# Designing an antibody Fv against a Pseudomonas DUF3168 protein

The target was a DUF3168 domain-containing protein from Pseudomonas.

Target sequence: MASQFDALMQQADDVLFRTFGEAGGCTYTAPGGAAAPVAVEVIVNRNAQVAGADGLFYTVQFLAELRLHQISPKRDGLLSLPDGRYRLEKPVDSDGLVERWSLLPVR

Starting Fv, numbered sequentially along each chain: VH: QVQLTESGPGLVAPSQSLSITCTVSGFSLTDYDVHWVRQPPGKGLEWLVVIQDDGKTTYNSALKSRLSISKDNSKSQVFLKMNSLQTDDTAMYYCARSSMLDYWGQGTTLTVSS VL: DIELTQSPATLSVTPGDSVSLSCRASQSVDIYLHWYQQKSHESPRLLIKYAESLESGIPSRFSGSGSGTDFTLSINSVETEDFGMYFCQQHDTLALTFGGGTKLEIK

Backbone model:
């Protein structure tokens, strides 16, 4: 059984993704897998500043926030968003419920 | 560090069976598909089979009657079996990760000869 | 099965030349087309993924272009370590299929 804290945090994320998420129709496709695209809620921040391991900030041109109860994000997975398609480049961080990834556009 | 390593018998007689093991590290077999691909000496690449992260398998239709694949996720091993070997099955056998084949093992040579 | 046709079969060049290798698919593979280099006695090495995305650790003189059925691998200013075989591969549809290869050799 998930803790009450985990359940409350998931409910808060429901609101955040509804409020700040990309418009509907977003999908994730695992890299090279035969699995069908999975509908996802995603928040994409452009030109986000992220703290590096050295304590200095760096800019991530496309930073996706992905819900781990929906998918297990992997390097080179594809996100289909309203403005185009992107591949997952590098994981940035995770709180165990949401994982943030840098994205690179693809055709 | 992602690695795949094939191990097999090297030399077998015609009509015998082949068993090759792919041992992986640096990723989980529950997260990625693993493919087998072979390359006869001096020739191109031929796809054989995939075992998906969820265990579903798809075989090259020309070879399906002779191939079987399985895996042990906890041991990080993928197993390929091929029956009724003929001399034209002589090739380098590779395992590779995902449908992009982004990481390859070093390959293991199979020679089928009397 | 989707047939991939590579041309030319052999390309003889002098180091410093710039070259383009062609891969044509018998039906659309969208962007699910990848390029590999294979040197003598080595495993294939991924160069370009998703038609145009450079794999980490691959020199920037390599680039890819195309979508659908017509794809090109370009090498700007060929270096001596670039000689070998080049293959395209598609993963739009199982069975996975490979091109017949282009041999890049010293003139």

Every structure and binding outcome described here came from computational prediction, not measurement.

## Trial 1: heavy Q52W and D102K

With heavy Q52W and D102K, predicted binding was far weaker than in the starting design, which remained the incumbent. Heavy Q52 had rested against target A34, and heavy D102 had sat near the like-charged target D76. Although lysine offered a complementary charge, the variant could not be placed reliably. The bulky tryptophan may have crowded the target loop.

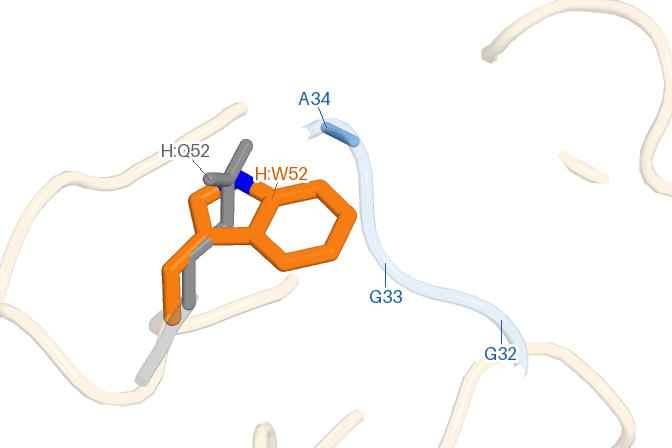
Heavy Q52W overlaid on the earlier pose near target G32, G33 and A34, with the old side chain gray, the new one orange and target residues blue. Throughout, dashed lines are the polar contacts of just the one model drawn; the discussion ignores those that don't recur across predictions.

## Trial 2: heavy D31T and light K49A

Heavy D31T with light K49A appeared highly unfavorable to modelled binding, and both were dropped. Heavy D31 had contacted target K74, while light K49, in the framework, had formed a salt bridge with target D76. No dependable complex emerged, perhaps because complementary charges were lost.

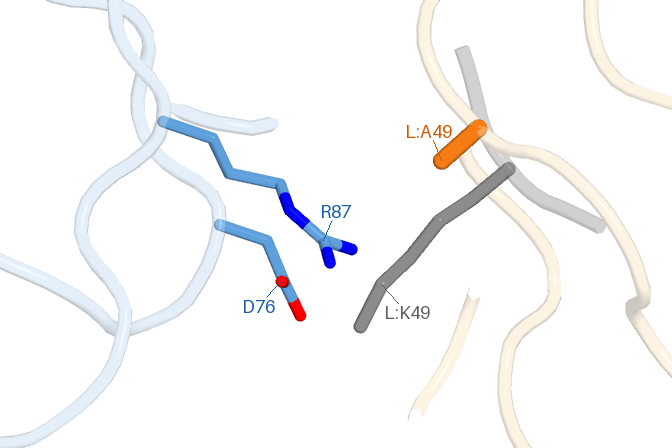
Light K49A beside target D76 and R87.

## Trial 3: light Y32F

Light Y32F left the predicted hold far looser, so the incumbent stayed. This CDR-L1 tyrosine had leaned on target L78. Phenylalanine lacks only the hydroxyl, yet the binding mode became uncertain, which the contacts did not explain.

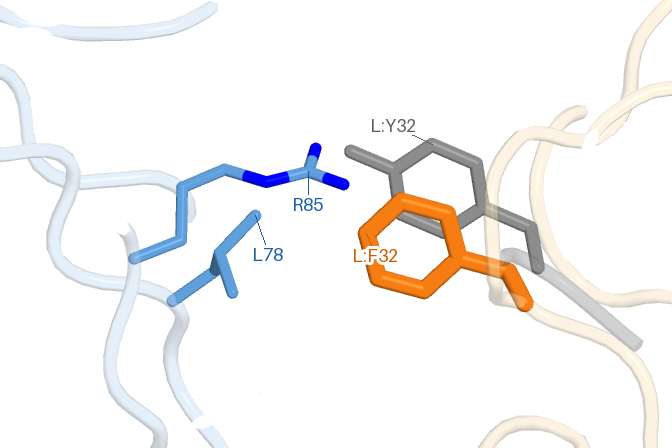
Light Y32F near target L78 and R85.

## Trial 4: heavy D33N and light E52D

In the heavy D33N, light E52D variant, computed binding was much weaker, and neither substitution was kept. Heavy D33 had grazed target G32 and A34, and light E52 had formed a salt bridge with target R107. A shorter aspartate might not reach that arginine, but there was no trustworthy structure to check.

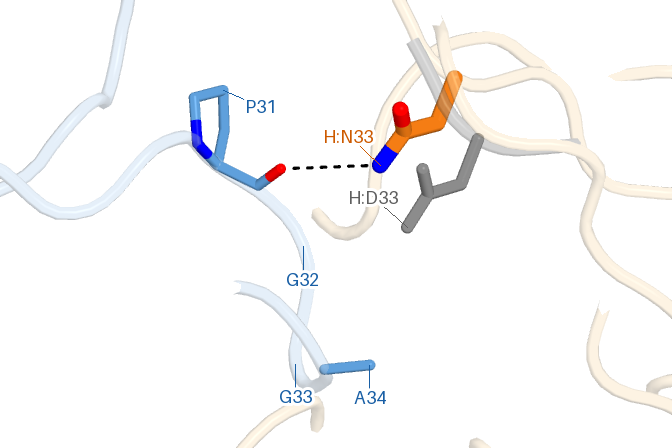
Heavy D33N beside target residues P31 to A34.

## Trial 5: heavy S98R, light Y32F and light D92Y

Together, heavy S98R, light Y32F and light D92Y seemed favorable to predicted binding, and this design became the incumbent. In CDR-H3, heavy S98 had only brushed target P31 and G32. The longer, positive arginine formed a salt bridge with target D76, despite lying near target R87. Light F32 still met target L78, and light Y92 skimmed target G32 and G33, where aspartate had made no lasting contact.

The pose also shifted. Heavy D31 traded target K74 for a backbone hydrogen bond to target R75, heavy Y32 settled against that same arginine, and heavy D53 gained a salt bridge with target K74. Heavy Q52 left target A34, and heavy S99 lost its hydrogen bond to target G32. The new charge pairs plausibly helped, but no substitution could be credited alone. Light Y32F, damaging by itself, was carried along in this new setting.

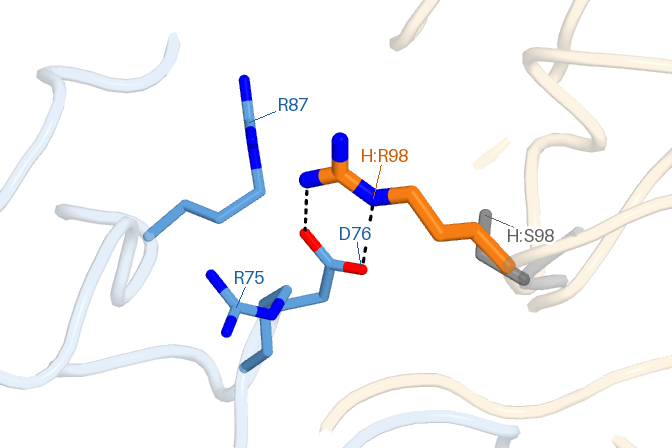
Heavy S98R near target R75, D76 and R87, with the old binder overlaid on the new pose.

## Trial 6: heavy S99R, light Y50H and light L94T

Heavy S99R, light Y50H and light L94T greatly loosened the modelled grip versus the new incumbent and were discarded. Light Y50 had lain against target R87, while heavy S99 and light L94 had skirted the loop around target G32. No clear pose remained, possibly through crowding by arginine or loss of the tyrosine.

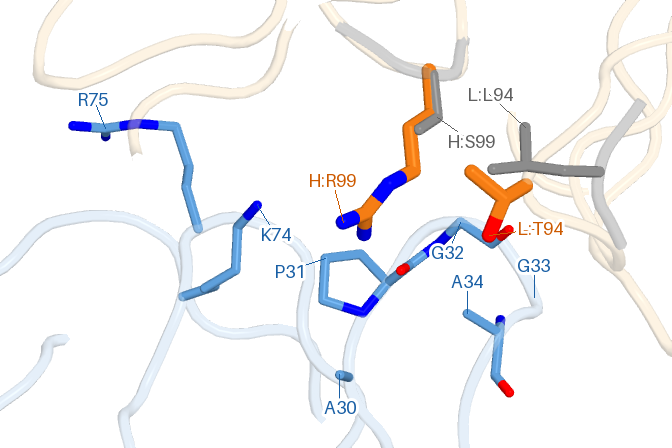
Heavy S99R and light L94T overlaid on the earlier pose near target A30 to A34, K74 and R75.

## Trial 7: heavy D31F, heavy Y32R and light L94E

With heavy D31F, heavy Y32R and light L94E, predicted binding fell far below the incumbent's, and the set was rejected. Both CDR-H1 residues had engaged target R75, whereas light L94 lay at the interface's edge. The variant's placement was unreliable, but removing an acid and adding an arginine beside target R75 could have caused repulsion.

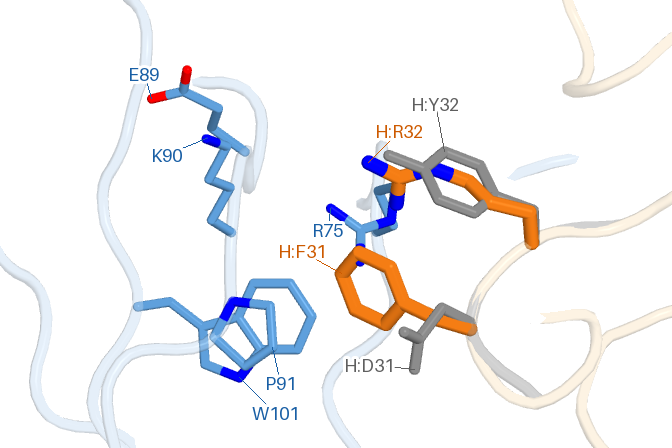
Heavy D31F and Y32R overlaid on the earlier pose near target R75, E89, K90 and W101.

## Trial 8: light Y50T and Y92S

Light Y50T with Y92S looked unfavorable to computed binding, so both tyrosines stayed. Light T50 lost the contact with target R87, and light S92 only grazed target G33. An aromatic ring offers arginine a broad surface, which threonine probably could not replace.

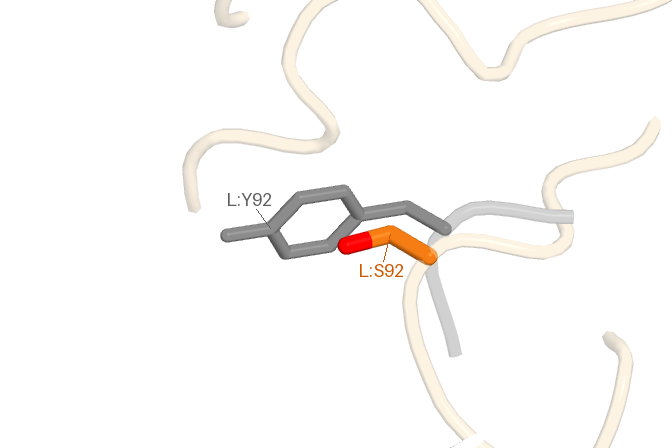
Light Y92S, with no target residue close enough to be drawn.

## Trial 9: heavy D31F, heavy Y32R and light Y92M

Heavy D31F, heavy Y32R and light Y92M left the expected hold far looser and were not retained. Light Y92 had made only faint contacts. As in trial 7, no convincing complex formed, casting suspicion on the shared heavy substitutions beside target R75 without separating them.

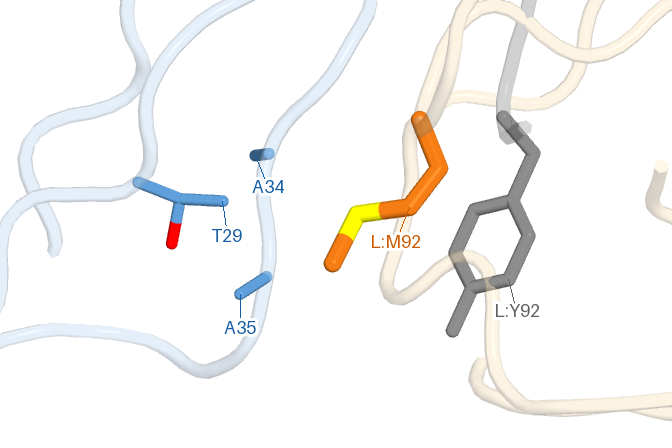
Light Y92M near target T29, A34 and A35.

## Trial 10: light Y50A

In the light Y50A variant, predicted binding was far weaker, and the incumbent stood. Alanine removed the CDR-L2 ring that had supported target R87, and the pose became uncertain. This lone substitution gave the clearest evidence that the tyrosine mattered.

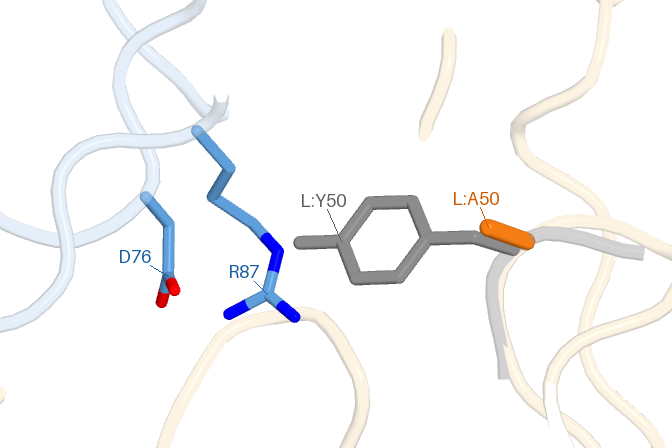
Light Y50A overlaid on the earlier pose beside target D76 and R87.

## Trial 11: light I31W and E52D

Light I31W with E52D seemed very unfavorable to modelled binding, and both were set aside. Light I31 had nestled against target V106, while light E52 now only brushed target R107. Tryptophan may have been too large for that hydrophobic contact, though no reliable structure showed this.

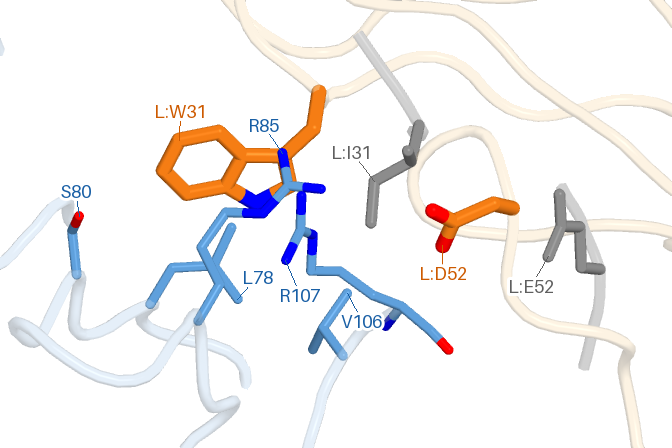
Light I31W and E52D near target L78, R85, V106 and R107.

## Trial 12: heavy D31Y

Heavy D31Y loosened the predicted hold, so aspartate stayed. The backbone hydrogen bond to target R75 survived. Heavy D54 even gained a salt bridge with target K74, and light Y92 a backbone hydrogen bond with target A34. These contacts did not explain the decline, although negative charge near target R75 may have been useful.

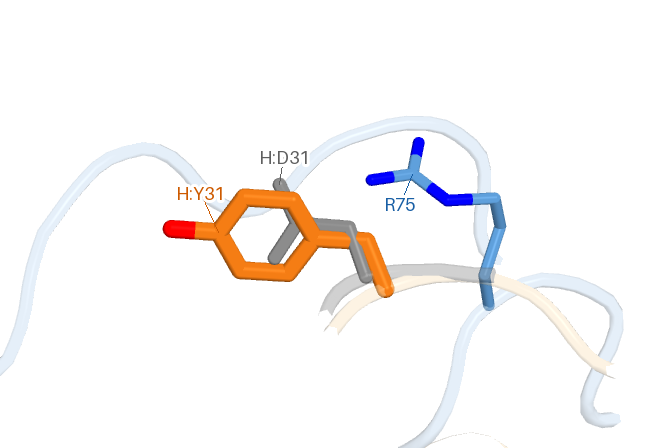
Heavy D31Y beside target R75.

## Trial 13: light A51I

In the light A51I variant, computed binding was stronger, making it the incumbent. Alanine at this CDR-L2 position had no consistent target contact, whereas isoleucine just reached target R107. Light Y92 also gained a hydrogen bond with target G33, backbone to backbone. The larger side chain may have helped seat the light chain.

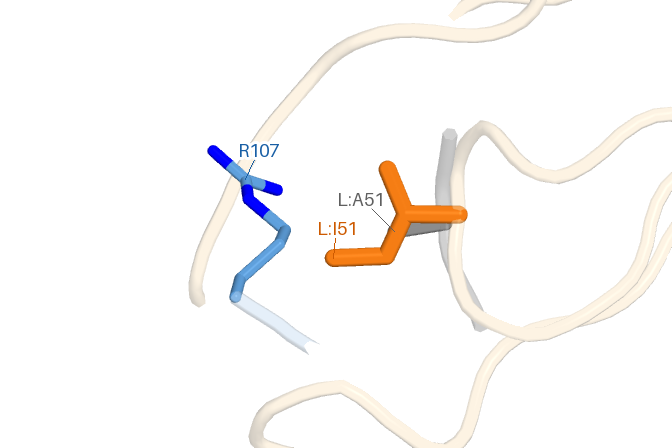
Light A51I beside target R107.

## Trial 14: heavy D53F

Heavy D53F appeared strongly unfavorable to predicted binding and was dropped. The CDR-H2 aspartate had formed a salt bridge with target K74. Phenylalanine put uncharged bulk in its place, a likely reason why no credible pose was found.

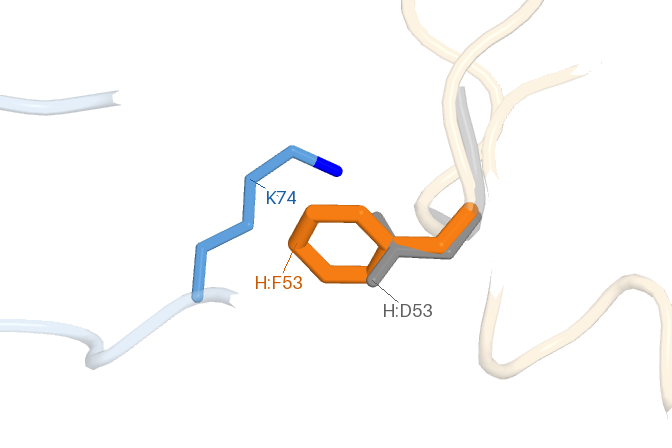
Heavy D53F overlaid on the earlier pose beside target K74.

## Trial 15: heavy R98N

Heavy R98N left the modelled grip looser, so arginine was retained. Asparagine lost the salt bridge with target D76 and merely skimmed target R75. Target K74 also lost its salt bridge with heavy D33 and its hydrogen bond with heavy Q52, suggesting that the arginine helped position neighboring loops.

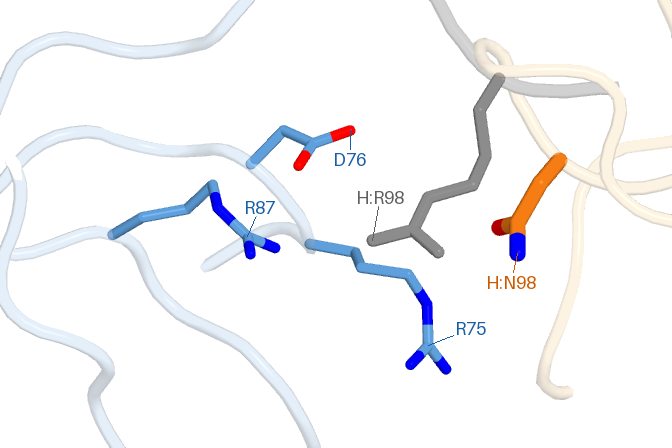
Heavy R98N near target R75, D76 and R87.

## Trial 16: heavy D31K, heavy Y32Q and light Y50R

With heavy D31K, heavy Y32Q and light Y50R, expected binding was much weaker, and the incumbent held. The substitutions removed the rings lying against target R75 and R87 and added positive charges nearby. Lost packing and repulsion were both plausible, but the complex could not be modelled with confidence.

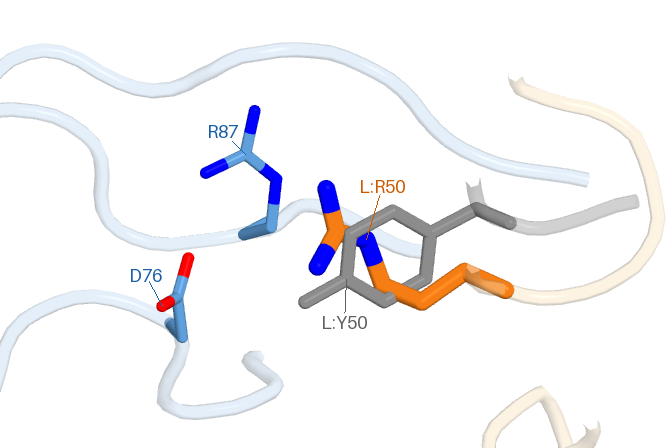
Light Y50R near target D76 and R87.

## Trial 17: heavy Q52E and S99N

Heavy Q52E with S99N seemed favorable to predicted binding, and both were kept. Glutamate, similar in shape to glutamine but charged, turned a hydrogen bond with target K74 into a salt bridge. Heavy N99 lightly met target P31, where serine had no longer made a stable contact. The charge pair was the likelier contributor, though neither substitution was tested alone.

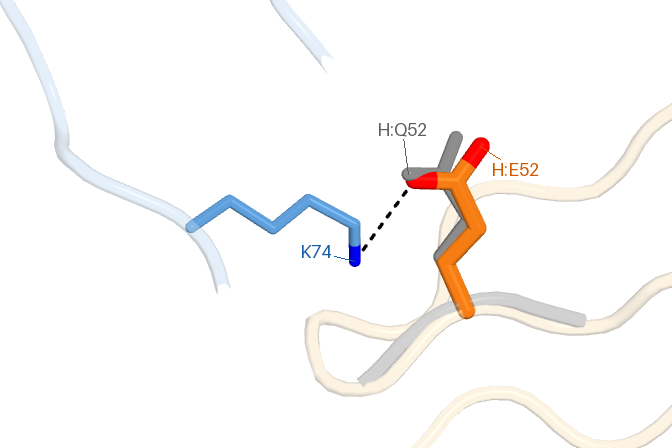
Heavy Q52E beside target K74.

## The final design

The best design came from trial 17 and was predicted to bind far better than the start. It carried heavy Q52E, S98R and S99N with light Y32F, A51I and D92Y.

Final sequence: VH: QVQLTESGPGLVAPSQSLSITCTVSGFSLTDYDVHWVRQPPGKGLEWLVVIEDDGKTTYNSALKSRLSISKDNSKSQVFLKMNSLQTDDTAMYYCARRNMLDYWGQGTTLTVSS VL: DIELTQSPATLSVTPGDSVSLSCRASQSVDIFLHWYQQKSHESPRLLIKYIESLESGIPSRFSGSGSGTDFTLSINSVETEDFGMYFCQQHYTLALTFGGGTKLEIK

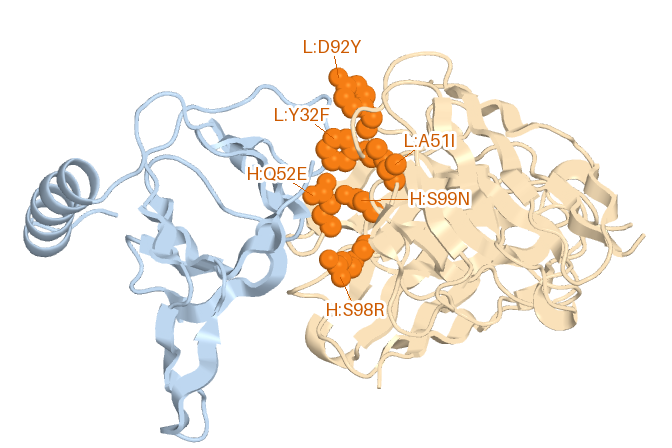
The whole final complex, with the target pale blue, the binder pale orange and side chains that differ from the start as orange spheres.

## What this target wants from a binder

The predictions favored complementary charges on a largely basic surface: acids at heavy 33, 52 and 53 around target K74, at light 30 for target R85, and at light 52 for target R107. The acidic target D76 was better served by arginine at heavy 98 than by asparagine.

They also favored tyrosines against target arginines, with heavy Y32 on R75 and light Y50 on R87. Heavy 31 bound target R75 through its backbone, yet aspartate did better there than tyrosine. Aliphatic light I31 and I51 met target V106 and R107, while aromatic light F32 and Y92 covered the target loop from G32 to A34.

The predictions argued against shrinking light Y50 or replacing heavy D31 or D53 with aromatics. Less directly, combined substitutions warned against positive charges at heavy 31, heavy 32 or light 50. Context mattered too: light Y32F was highly unfavorable alone, yet belonged to the best design.